# Tuning a minibinder against basigin, swap by swap

The target was the Ig-like domain of human basigin.

Target sequence: GGSVELHCEAVGSPVPEIQWWFEGQGPNDTCSQLWDGARLDRVHIHATYHQHAASTISIDTLVEEDTGTYECRASNDPDRNHLT

Starting binder sequence: LRRRILIEKRRDEDGNLVFDIYAEDPDGRWVLLAIVHVDPDGPTIEVVITDPNGVRVRQDPNGRRVIIPYRVEDQ

Modelled complex:
Amino acid sequence: GGSVELHCEAVGSPVPEIQWWFEGQGPNDTCSQLWDGARLDRVHIHATYHQHAASTISIDTLVEEDTGTYECRASNDPDRNHLT
Amino acid sequence: LRRRILIEKRRDEDGNLVFDIYAEDPDGRWVLLAIVHVDPDGPTIEVVITDPNGVRVRQDPNGRRVIIPYRVEDQ
């Protein structure tokens, strides 16, 4: 089957952390964080944090359970630090 | 700060699984970027380019991968 790769970049000072979140379309689904190796190793996440944050999430072999909202969240503010 | 992509499923008239891939624009509208067809002869990808960052397709030996590049702006 097909696959999809999502790429997200973020800038800020300090360089923000990127997280990938997913909300499915099933009953009682809530947003939950995705991790590298999720969905029986069909989900792969890579990130770099040099001058800016960049992250790629890929989903191999798309199936019906992969439907839903994917969200790239970038934050460097545990105490409301400025993002630039 | 967050940026959203929506992947939705549907069936085409032959019953084959199809995934529609949308990105949320700054106005909160869902913009269709790509359509991924899953069929017996391998995935077919129809690209709808409405974003200056575009959608890219990479062909692997056993399939195709849709690459959706976008940037989360300062927030």
């Amino acid at each position: 089957g097909g696959s999809v790769e999502l790429h997200c970049e973020a800038v800020g000072s300090p360089v923000p952390e990127i997280q990938w979140w997913f909300e499915g379309q099933g009953p009682n689904d809530t947003c939950s964080q995705l991790w590298d190796g999720a969905r029986l190793d069909r989900v792969h996440i890579h990130a770099t944090y040099h001058q800016h944050a960049a992250s790629t999430i890929s989903i191999d072999t798309l199936v019906e359970e992969d439907t839903g909202t994917y969200e790239c969240r970038a934050s460097n503010d545990p105490d409301r630090n400025h993002l630039t | 700060l967050r940026r959203r992509i929506l992947i939705e499923k549907r069936r085409d008239e032959d019953g084959n699984l199809v995934f529609d891939i949308y990105a949320e624009d700054p106005d909160g509208r869902w913009v269709l970027l790509a359509i991924v067809h899953v069929d017996p002869d391998g995935p077919t990808i129809e690209v709808v380019i409405t974003d200056p960052n575009g959608v890219r397709v990479r062909q692997d030996p056993n399939g195709r991968r849709v690459i959706i590049p976008y940037r989360v702006e300062d927030q």

All structures here were computed, so every effect on binding is a prediction rather than a measurement.

## Round 1: E8D and V38Q

The binder's Glu8, on strand 1, only grazed target Gln25 and Thr67, while its Val38, on strand 3, rested against target Gly1. Swapping both brought a large predicted gain, and this design became the incumbent, the best so far.

Asp8 hydrogen-bonded to target Gln25, and Gln38 to the backbone of target Gly2 and Leu62. Glutamine's amide can form bonds that valine's hydrocarbon side chain cannot, which may have helped, but this round could not divide the credit between the swaps.

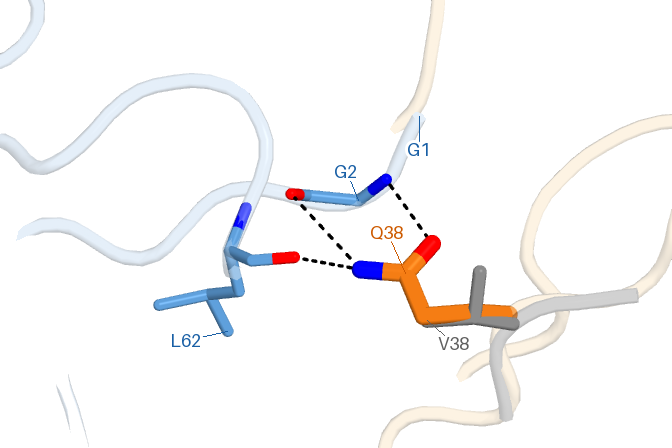
V38Q beside target Gly1, Gly2 and Leu62, with the old side chain in gray, the new one in orange and target residues in blue. In every panel, a dashed line is a polar contact in that particular model; only those that persist from model to model count as bonds in the text.

## Round 2: L17N

Leu17, on binder strand 2, lay against target Glu64. Asparagine was predicted to be tolerated, with no real change, and the incumbent stayed.

Asn17 found no lasting partner, and the salt bridge from binder Arg11 to target Glu64 disappeared. Those contacts may have mattered little, or new ones at the binder's two ends may have compensated.

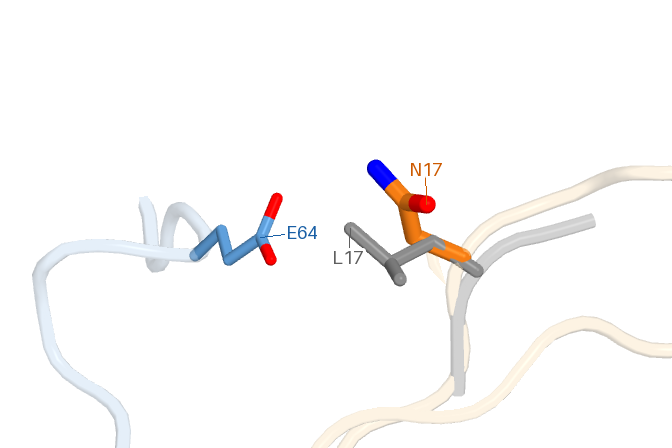
L17N with target Glu64.

## Round 3: V72A

In the binder's last loop, Val72 touched target Cys8 and Cys72 and shared a backbone hydrogen bond with target Glu9. Predicted affinity fell with alanine, and the swap was dropped.

Ala72 kept the backbone bond and touched target Ala10, but no longer met either cysteine. A lone methyl group was probably too small to cover this nonpolar patch.

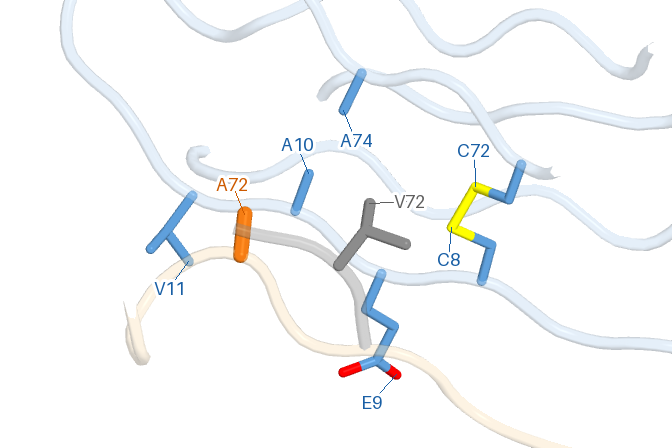
V72A among target Cys8, Glu9, Ala10 and Cys72.

## Round 4: Q38H

Histidine replaced binder Gln38, which hydrogen-bonded to the backbone of target Gly2 and Leu62. The swap was predicted to be severely damaging, so glutamine remained.

The binder could no longer be placed reliably on the target, leaving no new contacts to interpret. Possibly the rigid ring could not position its polar atoms as the flexible amide had.

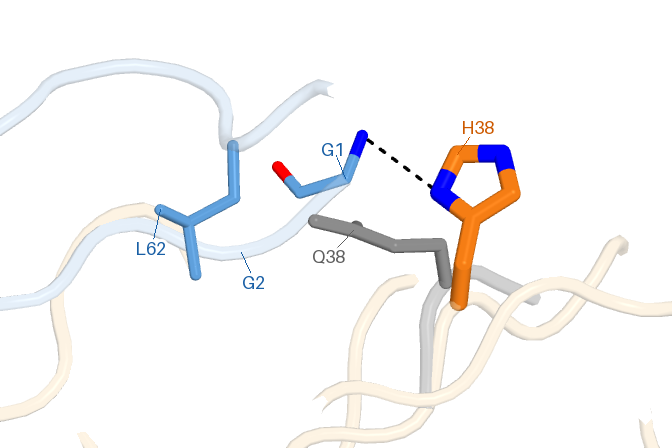
Q38H near target Gly1, Gly2 and Leu62.

## Round 5: L6R

Binder Leu6, on strand 1, sat against target Gly68. Arginine gave a slight predicted gain and joined the incumbent.

Arg6 merely brushed target Gly68 and Thr69, so the contacts did not explain this small improvement.

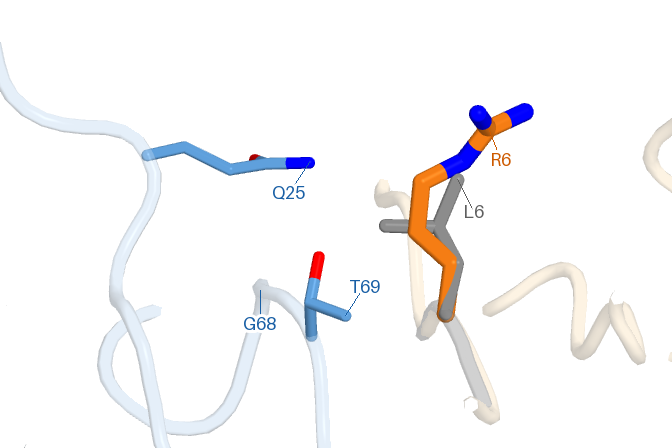
L6R alongside target Gln25, Gly68 and Thr69.

## Round 6: Q38D

In the new incumbent, binder Gln38 nestled against target Gly1 and Gly2 and still bonded to the backbone of Gly2 and Leu62. Exchanging it for aspartate produced a predicted loss, and the swap was discarded.

Asp38 touched target Gly1 and bonded to its backbone instead. Aspartate is shorter than glutamine and its charged side chain cannot donate a hydrogen bond, which probably kept it from bridging the two stretches of target backbone.

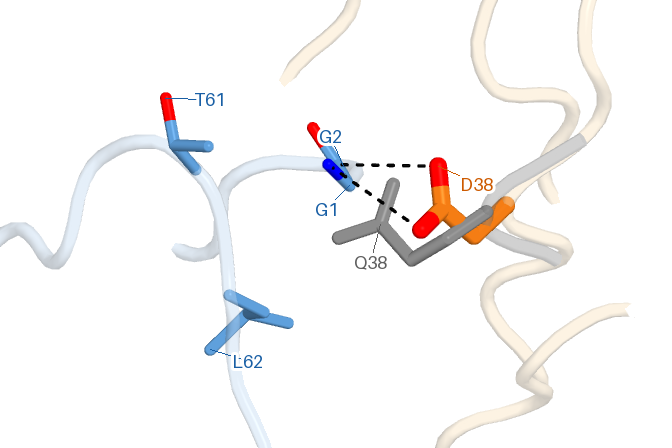
Q38D with target Gly1, Gly2, Thr61 and Leu62.

## Round 7: R65E

Arg65, on binder strand 6, stretched along target Ser3, Val4 and Glu5 and formed salt bridges with target Glu5 and Asp60. When its charge was reversed, predicted affinity fell sharply, and the incumbent kept arginine.

No trustworthy arrangement of the complex emerged. The likely cause was a negative side chain facing acidic target residues, turning attraction into repulsion.

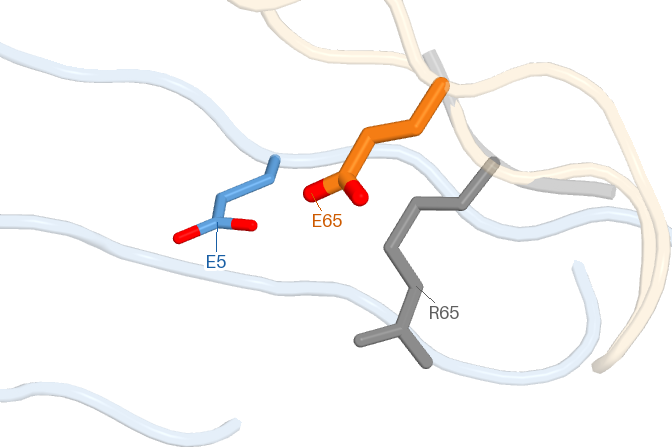
R65E and target Glu5, with the old binder superimposed on the new pose.

## Round 8: F19Y and Q38L

Phe19, on binder strand 2, contacted target Leu62, Val63, Glu64 and Thr67, while binder Gln38 linked target Gly2 and Leu62. The double swap led to a large predicted loss and was not kept.

The modeled complex was too uncertain for its contacts to be read. Tyrosine's hydroxyl may have been hard to accommodate, and leucine's side chain cannot make glutamine's hydrogen bonds. Either or both could have been responsible.

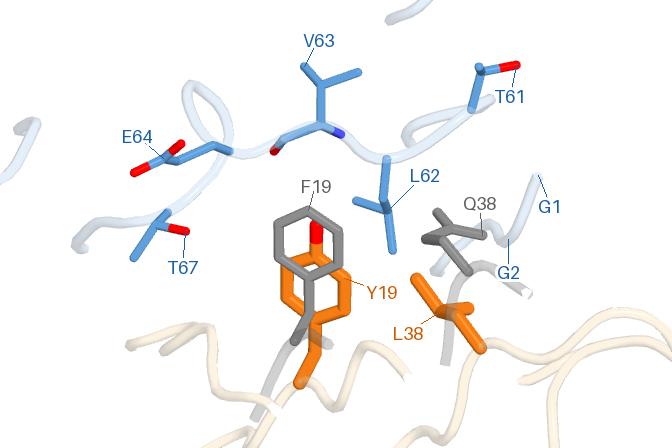
F19Y and Q38L with target Gly1, Gly2, Leu62, Val63, Glu64 and Thr67.

## Round 9: V66Y and R71D

Both positions lay on binder strand 6. Val66 paired its backbone with target Ser3 and Glu5 and touched Val4, whereas Arg71 scarcely reached target Glu9. Together the swaps were predicted to be highly damaging, and the incumbent stood.

Tyr66 leaned on target Ser3, Val4 and Glu5 without the backbone bonds. Asp71 hydrogen-bonded to target His7 but sat near the like charge of Glu9. A bulky ring disturbing the strand pairing and charge repulsion were both plausible causes, though neither was tested alone.

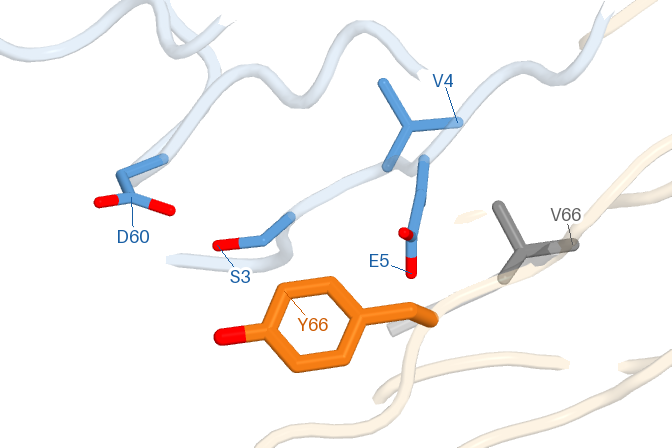
V66Y beside target Ser3, Val4, Glu5 and Asp60.

## Round 10: P43S

Pro43, on binder strand 4, rested on target Gly1 and Gly2. Serine brought a predicted loss, so proline stayed.

Ser43 touched target Gly1 and gained a hydrogen bond to the Gly2 backbone, but binder Lys9 lost its salt bridge to target Glu64, and binder Arg65 its contact with target Ser3 and Val4. Proline's rigid shape may have been worth more than the added bond.

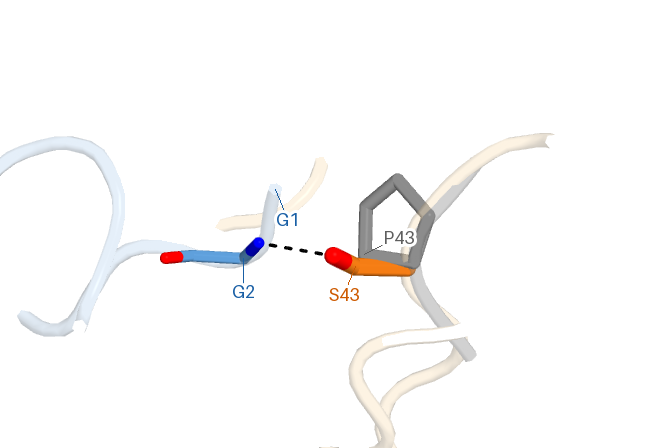
P43S next to target Gly1 and Gly2.

## Round 11: Y70L

The binder's Tyr70, on strand 6, made a backbone hydrogen bond with target His7 and pressed against target Cys8, Trp20 and Cys72. Leucine was predicted to be advantageous and was carried forward.

Leu70 still touched target Trp20, and its backbone now bonded to Glu9 as well as His7. The smaller nonpolar side chain may have let the binder and target strands pair more fully.

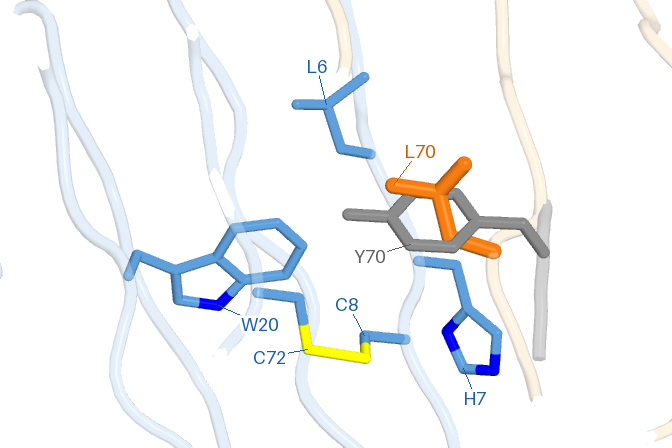
Y70L among target His7, Cys8, Trp20 and Cys72.

## Round 12: R6L and V72L

Binder Arg6, which skimmed target Gln25, Gly68 and Thr69, went back to leucine. Binder Val72, by now in only faint contact with target Glu9, also became leucine. Predicted affinity held about level, and the incumbent was unchanged.

Leu6 settled on target Gly68. Leu72 covered target Cys8, Ala10, Cys72 and Ala74 and made a backbone bond with Glu9. However, salt bridges from binder Lys9 and Arg65 were lost, so gains and losses may have canceled.

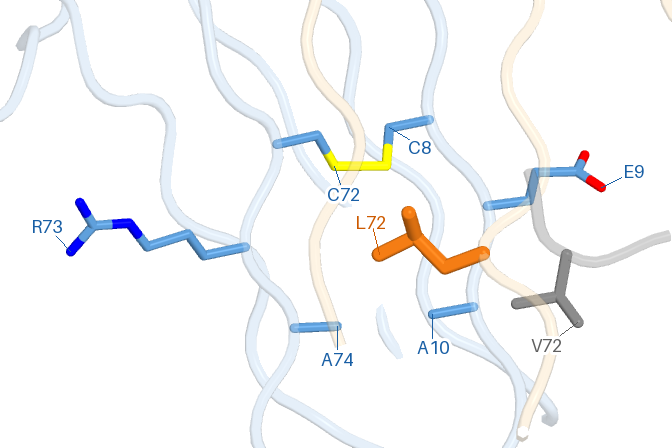
V72L with target Cys8, Glu9, Ala10, Cys72 and Ala74.

## Round 13: P69E and V72L

Pro69, on binder strand 6, lightly touched target His7, much as binder Val72 did target Glu9. With both swapped, predicted affinity rose, and the pair entered the incumbent.

Glu69 lay against target His7, while Leu72 contacted target Cys8, Ala10 and Ala74 and formed the backbone bond with Glu9. Glutamate generally suits a strand better than proline, and leucine reaches farther than valine. Both may have contributed, but neither swap was tried alone.

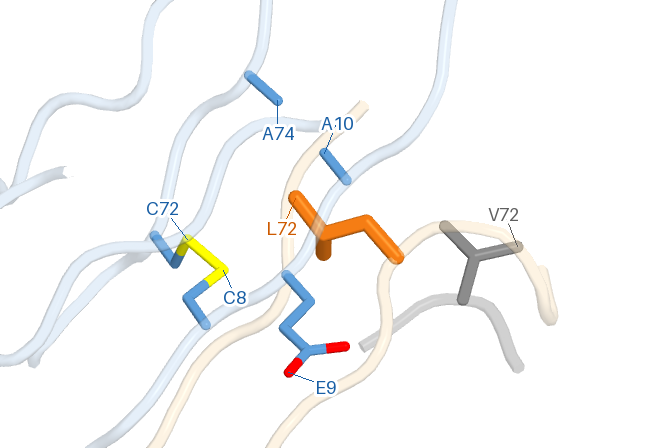
V72L beside target Cys8, Glu9, Ala10 and Ala74.

## Round 14: T50D

Thr50 sat in a binder loop with no persistent target contact. Aspartate was predicted to be tolerated but offered no advantage, and it was not adopted.

Asp50 likewise stayed clear of the target, which probably explained the neutral result despite some shifted contacts elsewhere.

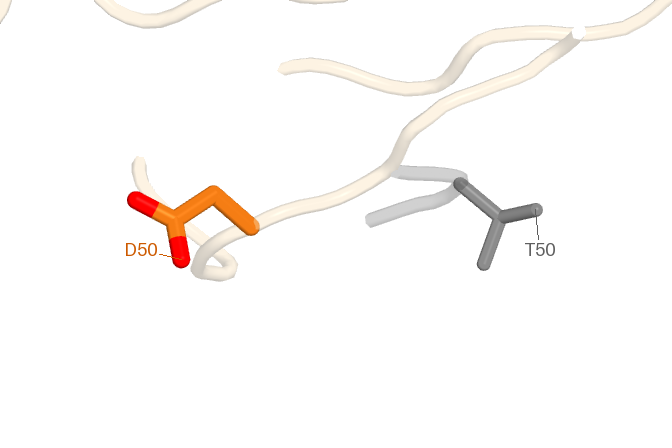
T50D, with the old binder superimposed on the new pose and no target residue near enough to show.

## Round 15: I49E

The neighboring binder residue, Ile49, also lacked a stable partner on the target. Glutamate yielded neither a predicted gain nor a loss, leaving the incumbent in place.

Glu49 did not engage the target either, suggesting that this part of the loop had little role in the interface.

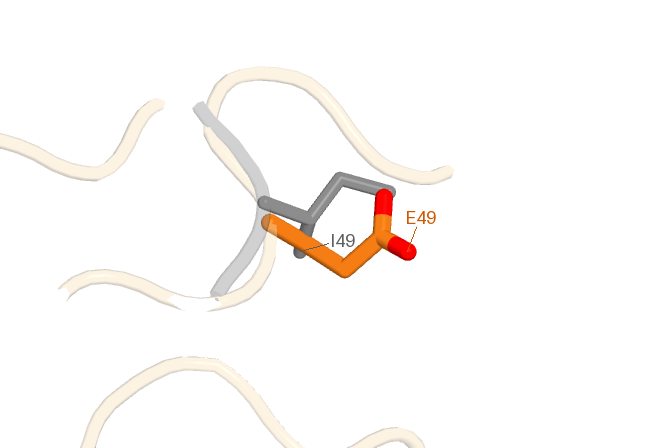
I49E, with no target residue close enough to appear.

## Round 16: V31I and E73D

Val31, on binder strand 3, had no consistent target contact, while Glu73, in the binder's last loop, touched target Val11. Predicted affinity was essentially unchanged, and neither swap was retained.

Ile31 remained uninvolved, and the shorter Asp73 let go of target Val11. That peripheral contact apparently counted for little.

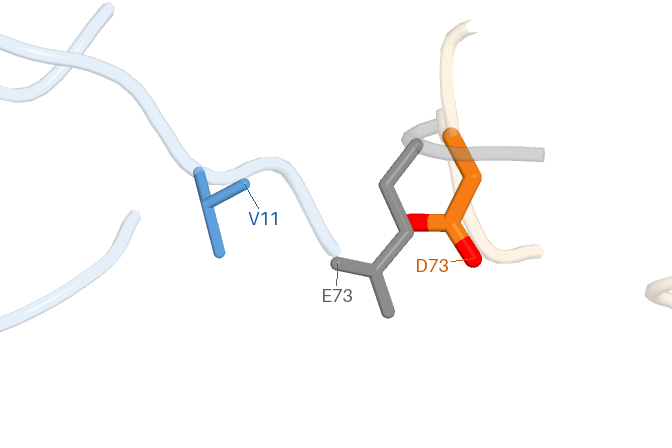
E73D with target Val11.

## Round 17: Q38V

Binder Gln38, still touching target Gly1 and Gly2 and bonded to the backbone of Gly2 and Leu62, reverted to the original valine. This was predicted to be damaging, and the incumbent kept glutamine.

Val38 touched only target Gly1, without the hydrogen bonds. The reversal isolated one of the swaps from round 1 and supported the inference that glutamine's reach and amide group mattered. The separate value of Asp8 remained unknown.

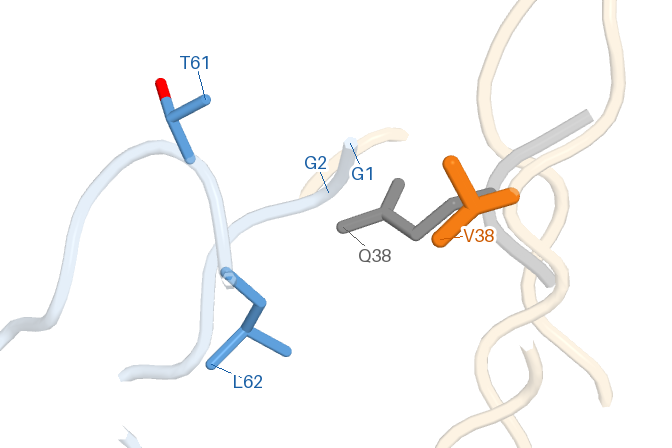
Q38V near target Gly1, Gly2, Thr61 and Leu62.

## The final design: L6R, E8D, V38Q, P69E, Y70L and V72L

The incumbent from round 13 was the best overall, with a large predicted gain over the start and a confidently modeled interface.

Final binder sequence: LRRRIRIDKRRDEDGNLVFDIYAEDPDGRWVLLAIVHQDPDGPTIEVVITDPNGVRVRQDPNGRRVIIELRLEDQ

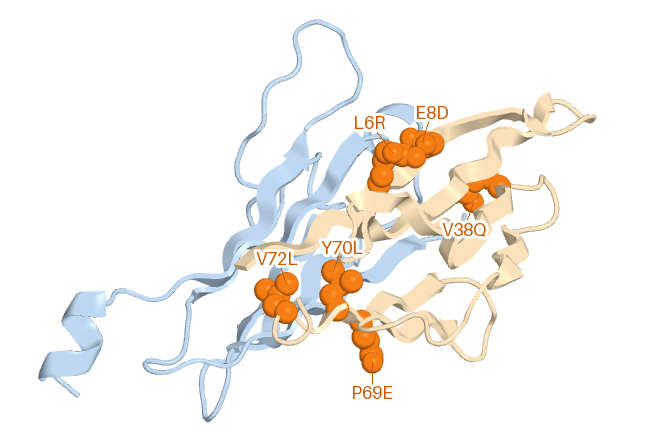
The whole final complex, with the target in pale blue, the binder in pale orange and side chains that differ from the start as orange spheres.

## What the predictions favored

The predictions favored a binder that paired backbones with the target along two edges: strand 1 with target Gly68 to Ala74, and strand 6 and its flanking loops with target Ser3 to Glu9. Nonpolar binder residues lined this interface, including Ile5, Ile7, Phe19, Val66 and Ile68.

The clearest side-chain preferences in the binder were glutamine at 38, bridging the backbone of target Gly2 and Leu62, and positively charged arginine at 65, facing target Glu5. Proline was preferred to serine at 43, leucine to tyrosine at 70 and, slightly, arginine to leucine at 6. Glu69 and Leu72 were favored as a pair, with the leucine covering the nonpolar patch around target Cys8 and Ala10. The swaps tried at binder positions 17, 31, 49, 50 and 73 made little predicted difference.

The predictions argued against glutamate at binder position 65, histidine, aspartate or valine at 38, and a side chain as small as alanine at 72. They also strongly disfavored F19Y with Q38L and V66Y with R71D, although the blame within each pair was unresolved.